# A minibinder meets a PAS domain, side chain by side chain

The starting design is a 63-residue helical minibinder that lays its second helix across a PAS fold-4 domain-containing protein from Rhodospirillales. All structures and binding effects here are computed estimates, untested by experiment.

Target sequence: MQFFWKVPVNRFRPRHDAGPSRPTIAVTLAESEATEACRRLLAHIRTLSPGGPARKDRIRPYELPGDLLPHICLLDVLPGDRYRFRLFGTALVDAYGGDATGRMLSEIETGESLEHAHDVCRQVVVSRQPVLTRISFETGLGPIVYDRVVLPLVDAEGEVHWLMALIRIIEGAERHSLLAGLGERLLAVG

Starting binder: MTVEEKYAEKFRELFEDFLREVRRRARRNPNGEISERELARLVRRFLDQVRSYLRLYRFFEED

The two are predicted to dock like this:
Amino acid sequence: MQFFWKVPVNRFRPRHDAGPSRPTIAVTLAESEATEACRRLLAHIRTLSPGGPARKDRIRPYELPGDLLPHICLLDVLPGDRYRFRLFGTALVDAYGGDATGRMLSEIETGESLEHAHDVCRQVVVSRQPVLTRISFETGLGPIVYDRVVLPLVDAEGEVHWLMALIRIIEGAERHSLLAGLGERLLAVG
Amino acid sequence: MTVEEKYAEKFRELFEDFLREVRRRARRNPNGEISERELARLVRRFLDQVRSYLRLYRFFEED
Repeated sequence: MQFFWKVPVNRFRPRHDAGPSRPTIAVTLAESEATEACRRLLAHIRTLSPGGPARKDRIRPYELPGDLLPHICLLDVLPGDRYRFRLFGTALVDAYGGDATGRMLSEIETGESLEHAHDVCRQVVVSRQPVLTRISFETGLGPIVYDRVVLPLVDAEGEVHWLMALIRIIEGAERHSLLAGLGERLLAVG
Repeated sequence: MTVEEKYAEKFRELFEDFLREVRRRARRNPNGEISERELARLVRRFLDQVRSYLRLYRFFEED
């Protein structure tokens, strides 16, 4: 999981992408280019609201495929173009190295990563359409690649109050697990 | 089916998926048995699905 590394304060060095490791690359995807998990979530959401954002009150978690559930997170859309994690799936907790629930997006990302993540969230809110991103970065053990979809959820008045995201590792899951097991921490500007 | 019944039925679905995967992994092994390491991995996945389901259910159904 590249998107939301836990930001250490004193004893951690934040993840960085300017040092000896390769920078993070984020590429917007057409839906047909995304991994099956992302496409399955989008297909389900479309059955609930063809042509527009799904209402939060129409989503039934017992109808979501069980294999997607641990990879889902939710964000509150707050006034002033701010975003707060409302729910952080358990597989994301493991991959990220911490539970970001309750944290602001700006508390856990900095620099260009924050600007990109924030821009995706804003784009989804404004366009009322999903955004799919392929994120990749290099480690000492090889590349790790993730697909991420972010989609809007609306209240009964049609206002976008939440974002739903699904994040799936598509390459390098073993490398990610090994690095986490060794206690490796990537730097990000705090 | 009521919301409560659909809530409970999801746990059955997740458990049946877990059992199906256990059987699939056992069939792939030469001795016809799932190893302790493979089983532990599947149990962890099942628990992650259950925990994530409970959190999502609370957000969407009880909120």

Near the end of that helix, binder Leu56, Phe59 and Phe60 meet a largely hydrophobic patch that includes target Pro61, Leu74, Leu87 and Trp162. Binder Tyr53 and Arg55 flank them, while Lys6 and Lys10 on the first helix lean on target Tyr62.

## The end of the second helix

With p.Glu61Asp in place, the binder is predicted to underperform the starting design, which remains the current lead. The shorter acid keeps the salt bridge to target Arg60 but no longer reaches target Pro61. Hydrogen bonds to target Thr90 also disappear farther along the helix, so the cost may not be local.

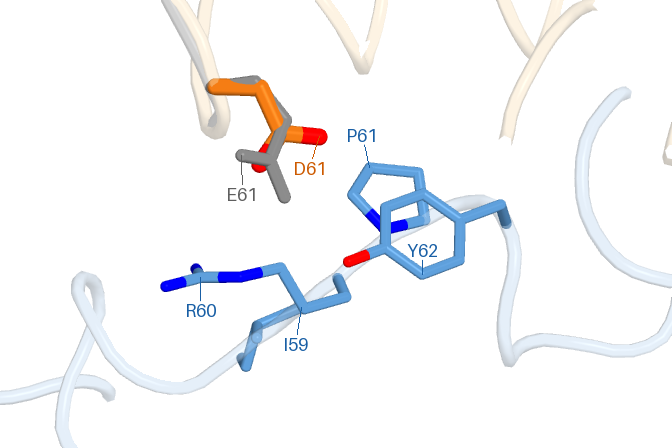
Binder edit p.Glu61Asp, with the old side chain in gray, the new one in orange and target residues, including Arg60 and Pro61, in blue. Here and below, any dashes link polar atoms that lie close in one sampled model; a bond that most other predictions lack is treated as absent in the text.

By the model's reckoning, the p.Arg55Leu candidate is a weaker binder than the current lead. Leucine still rests against target Leu87, but it cannot reproduce arginine's salt bridge to target Asp99 or its hydrogen bonds to target Thr101 and the Phe88 backbone. This spot seems to reward a polar tip as well as a hydrocarbon stem.

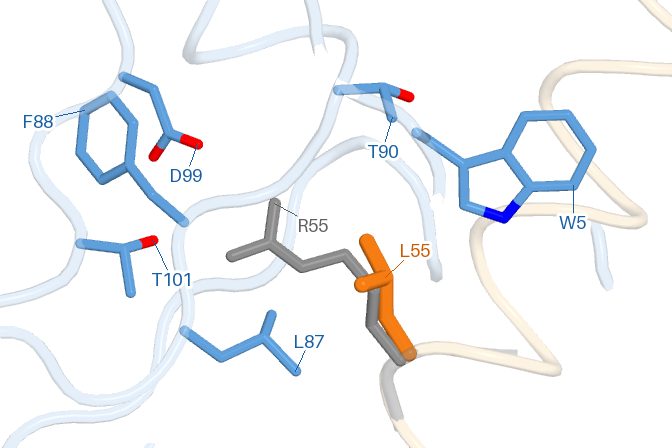
Binder edit p.Arg55Leu among target Leu87, Phe88, Asp99 and Thr101.

For p.Phe59Trp + p.Phe60Arg + p.Glu61Ala, predicted affinity is about flat, and the lead stays. Binder Arg60 gives up target Leu74, Leu153 and Met164 and hydrogen-bonds to nearby target backbone, while Ala61 makes no lasting contact. The larger binder Trp59 adds target Ile59 and Leu153 to its neighbors, which may offset the lost packing.

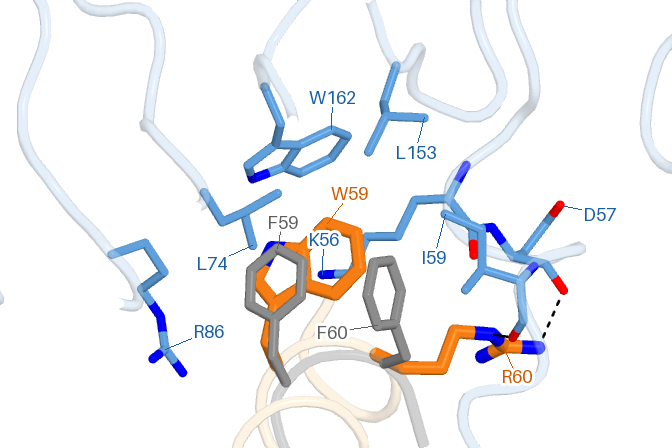
Binder edits p.Phe59Trp + p.Phe60Arg with target Lys56, Ile59, Leu74, Leu153 and Trp162.

With p.Leu54Lys in place, the binder is predicted to outperform the current lead, and the edit carries forward. Neither side chain holds a steady contact with the target. Elsewhere, binder Tyr57 gains target Tyr62, and binder Asp48 loses both its packing against target Thr90 and its proximity to the like-charged target Asp94. Lysine generally suits an exposed position, but the contacts offer no clear explanation.

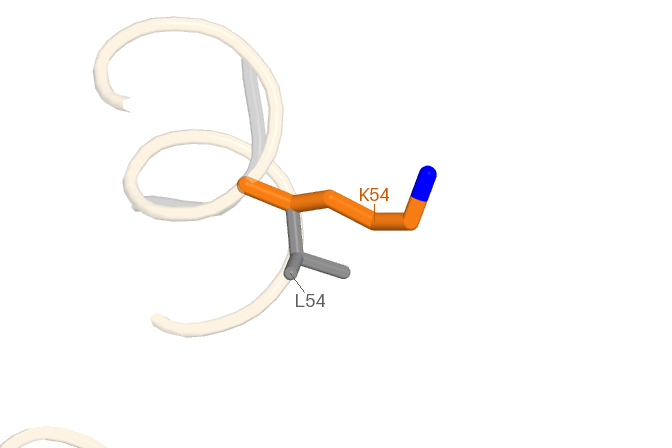
Binder edit p.Leu54Lys, with no target residue near enough to draw.

## The hydrophobic patch and its rim

The model rates p.Tyr53Trp + p.Arg55Ala + p.Phe60Leu a far weaker binder than the current lead. In the lead, binder Tyr53 lies against target Pro61, Tyr62 and Leu69, Arg55 pairs with target Asp99, and Phe60 sits in the hydrophobic patch. The candidate cannot be placed reliably, so there are no new contacts to read and no single edit to blame.

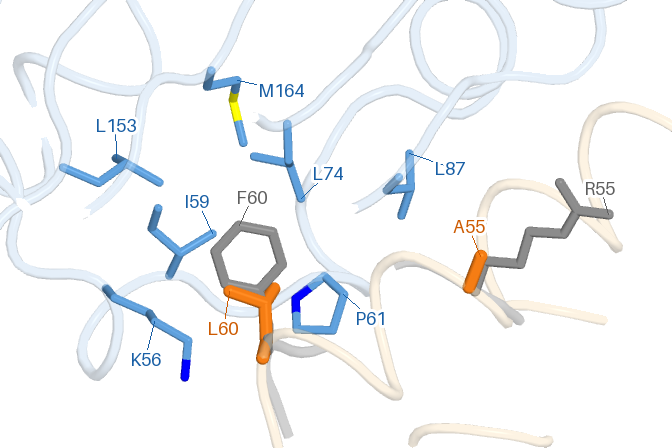
Binder edits p.Arg55Ala + p.Phe60Leu with target Pro61, Leu74, Leu87 and Met164.

Predicted affinity drops sharply for p.Asp48Asn + p.Gln49His + p.Leu56Ala. Binder Asp48 and Gln49 normally touch target Pro70, and Leu56 nestles among target Pro61, Leu69, Ile72 and Leu87. Alanine could leave a cavity there, but the modeled arrangement is uncertain and the edits are not tested separately.

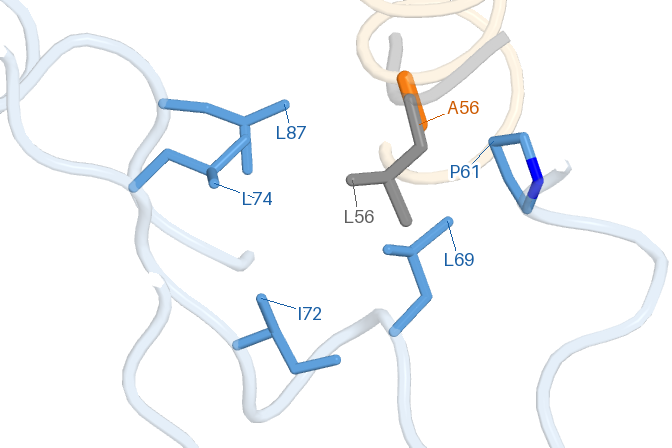
Binder edit p.Leu56Ala with target Pro61, Leu69, Ile72 and Leu87.

With p.Phe60Val alone, the binder is expected to fall far short of the current lead. Valine retains target Ile59 and Pro61 but loses target Lys56, Leu74, Leu153 and Met164. Being hydrophobic is apparently not enough: this short, branched side chain lacks the ring's reach, and no enlarged neighbor is present to compensate.

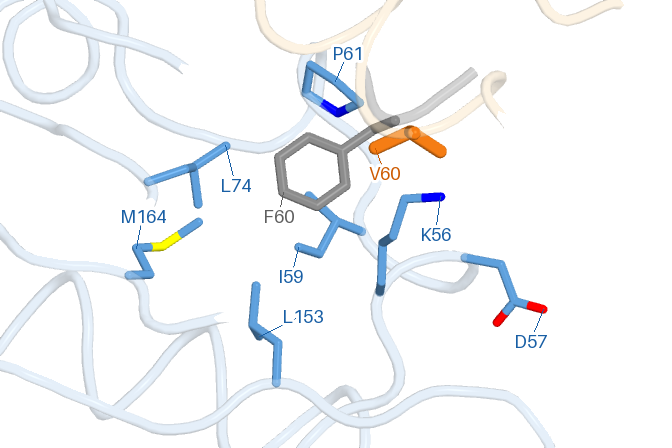
Binder edit p.Phe60Val with target Ile59, Pro61, Leu74, Leu153 and Met164.

As modeled, the p.Lys10His + p.Arg55Trp + p.Phe60Tyr candidate binds far more weakly than the current lead. It replaces a lysine that hydrogen-bonds to the backbone of target Tyr62 and Leu64, removes the charge facing target Asp99, and adds a hydroxyl to a ring in mostly nonpolar surroundings. Any of these could hurt, and no trustworthy placement emerges to tell them apart.

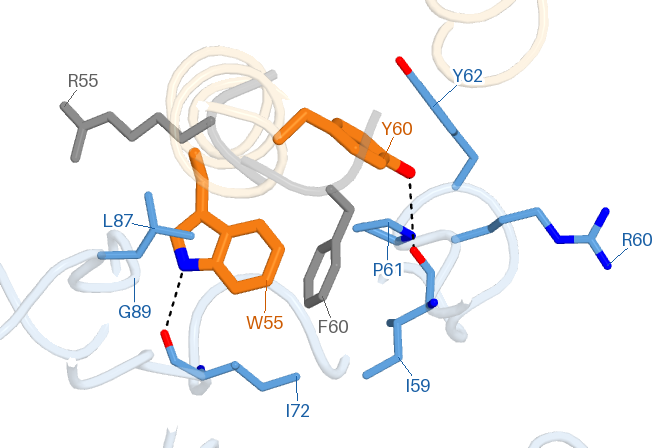
Binder edits p.Arg55Trp + p.Phe60Tyr with target Ile59, Pro61, Ile72 and Leu87.

For p.Tyr53Arg + p.Phe59Ile + p.Glu61Asn, computed affinity is steeply down. The edits remove the salt bridge to target Arg60 and two aromatic rings, including the one lying against target Lys56, Leu74, Arg86 and Trp162. Lost packing is a plausible cause, though the model cannot settle on how this candidate sits.

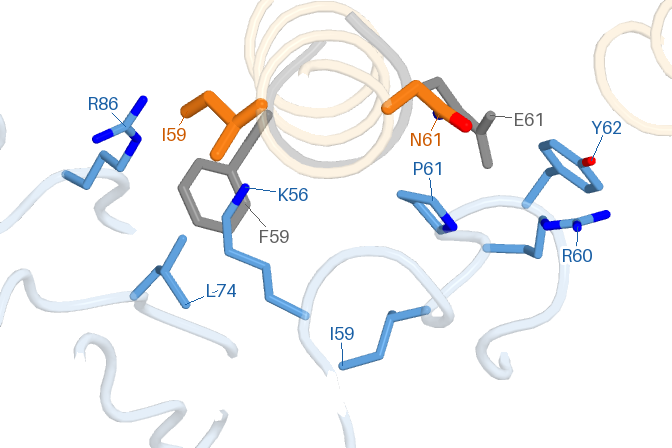
Binder edits p.Phe59Ile + p.Glu61Asn with target Lys56, Arg60, Leu74 and Arg86.

## Along the length of the second helix

With p.Glu61Tyr in place, the binder roughly matches the current lead in predicted binding, and the edit is not kept. Tyrosine trades the salt bridge with target Arg60 for packing against the same residue. A negative charge at binder position 61 therefore looks dispensable.

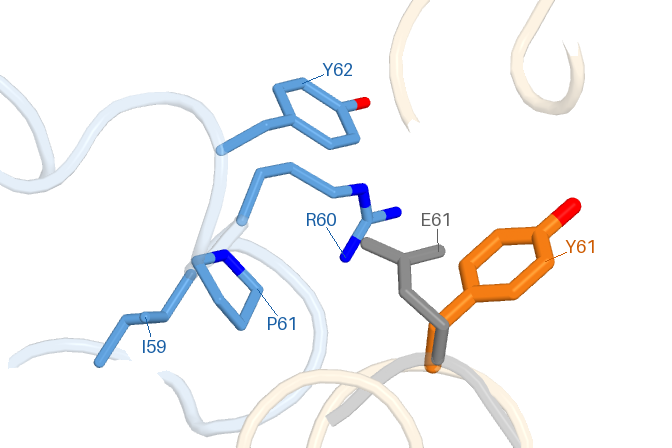
Binder edit p.Glu61Tyr beside target Arg60, Pro61 and Tyr62.

By the model's reckoning, p.Arg44Met + p.Arg51Ile + p.Glu61Tyr makes a stronger binder than the current lead, and all three edits carry forward. The old arginines only graze target Asp94 and Thr90. Binder Met44 now meets target Leu179, Leu182 and Arg185, while Ile51 meets target Thr90, Arg185, Ala188 and Val189, extending the interface onto the target's C-terminal region.

Since p.Glu61Tyr alone changes little, this new nonpolar packing is the likelier source of the gain. The shares of Met44 and Ile51 are unknown, however, and Tyr61 may help here, where it also touches target Pro61 and Tyr62.

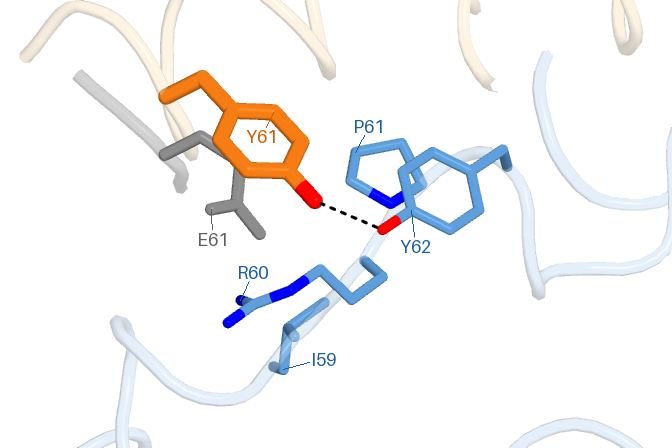
Binder edit p.Glu61Tyr with target Ile59, Arg60, Pro61 and Tyr62.

Predicted affinity falls far below the new lead's with p.Lys54Ser + p.Tyr57Glu + p.Phe60Asn. Binder Lys54 by now hydrogen-bonds to the backbone of target Val189, a link that serine loses. Binder Glu57 rests on target Pro61, and Asn60 bonds to the backbone of target Ile59 but abandons target Leu74, Leu153 and Met164. That loss echoes p.Phe60Val, although the other edits may contribute.

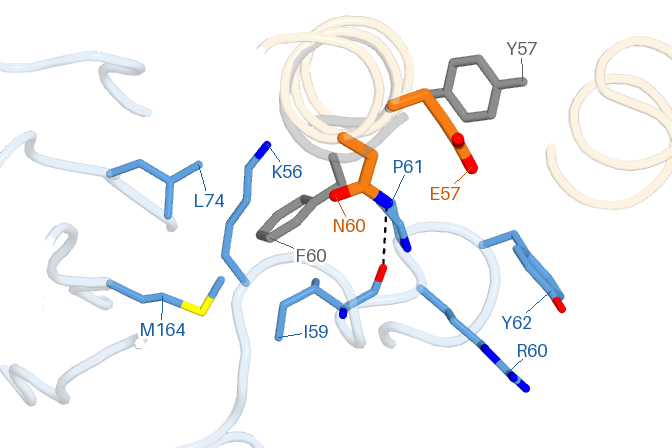
Binder edits p.Tyr57Glu + p.Phe60Asn with target Ile59, Pro61, Leu74 and Met164.

## The middle of the interface and its outer edge

With p.Ser52Ala in place, the binder is predicted to outperform the current lead and takes its place. Both side chains touch target Leu69, and no other contacts change, so the contacts alone do not explain the gain. Alanine favors helices and carries no hydroxyl to bury beside a leucine, either of which could help.

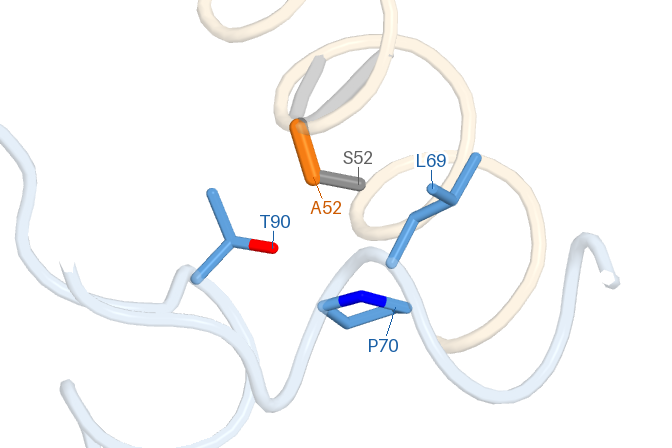
Binder edit p.Ser52Ala with target Leu69, Pro70 and Thr90.

The model judges the p.Gln49Arg candidate about as good a binder as the current lead, which stays. Arginine keeps target Gly66 and Pro70 and adds target Asp67, but forms no salt bridge with it. The extra contact appears to be worth little.

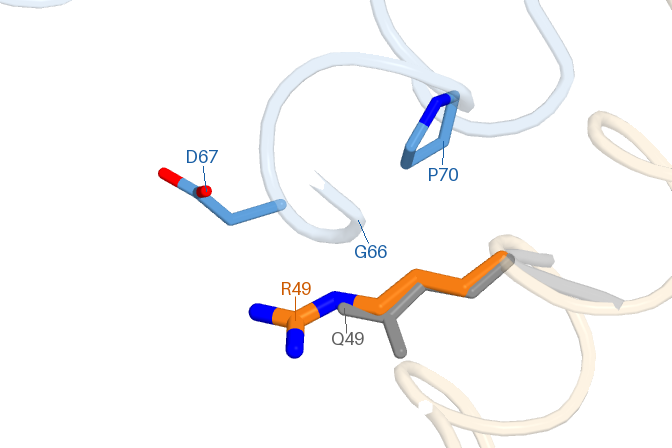
Binder edit p.Gln49Arg with target Gly66, Asp67 and Pro70.

For p.Arg37Glu, predicted affinity holds about level, and the lead is unchanged. Either side chain leans on target Leu178, probably through its hydrocarbon stem, which would explain why reversing the charge matters so little.

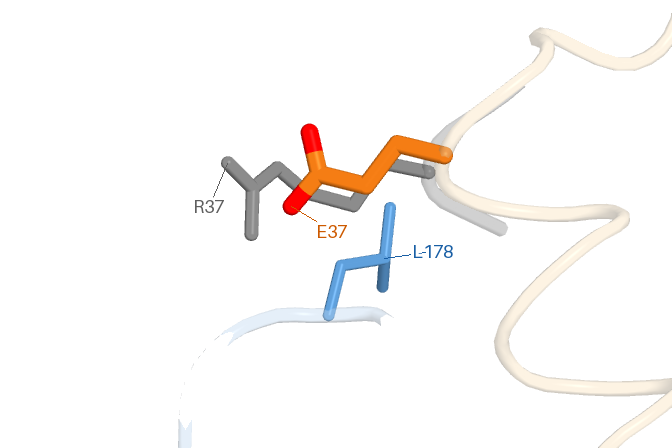
Binder edit p.Arg37Glu beside target Leu178.

## The whole interface

The best design overall carries p.Arg44Met + p.Arg51Ile + p.Ser52Ala + p.Leu54Lys + p.Glu61Tyr. It is predicted to bind far better than the start, with a confidently modeled interface.

Final binder: MTVEEKYAEKFRELFEDFLREVRRRARRNPNGEISERELARLVMRFLDQVIAYKRLYRFFYED

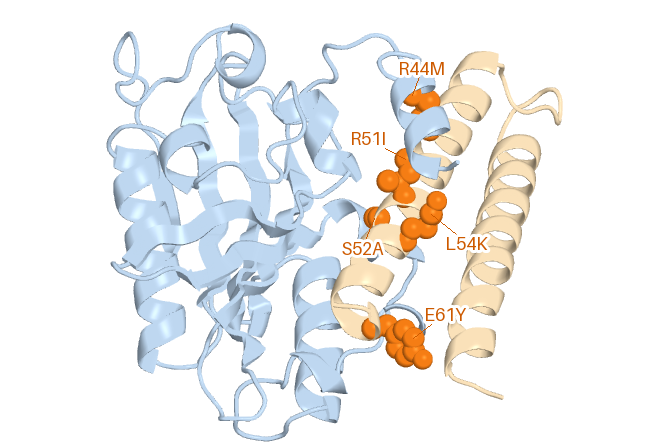
The whole final complex, with the target in pale blue, the binder in pale orange and side chains that differ from the start as orange spheres.

The predictions favor a binder that fills the hydrophobic patch around target Leu74, Leu153 and Met164. Binder Phe60 has the clearest support there, with Tyr53, Leu56 and Phe59 packing alongside it, though those three are only ever edited in combinations. Arginine is preferred over leucine at binder position 55, facing target Asp99. The predictions also favor alanine at 52, lysine at 54, and nonpolar side chains at 44 and 51, taken together, against the target's C-terminal region.

Binder positions 37 and 49 tolerate the changes tried, and 61 accepts glutamate or tyrosine but fares worse with aspartate. Above all, the predictions argue against shrinking Phe60 or making it polar without a neighbor that can take over its packing.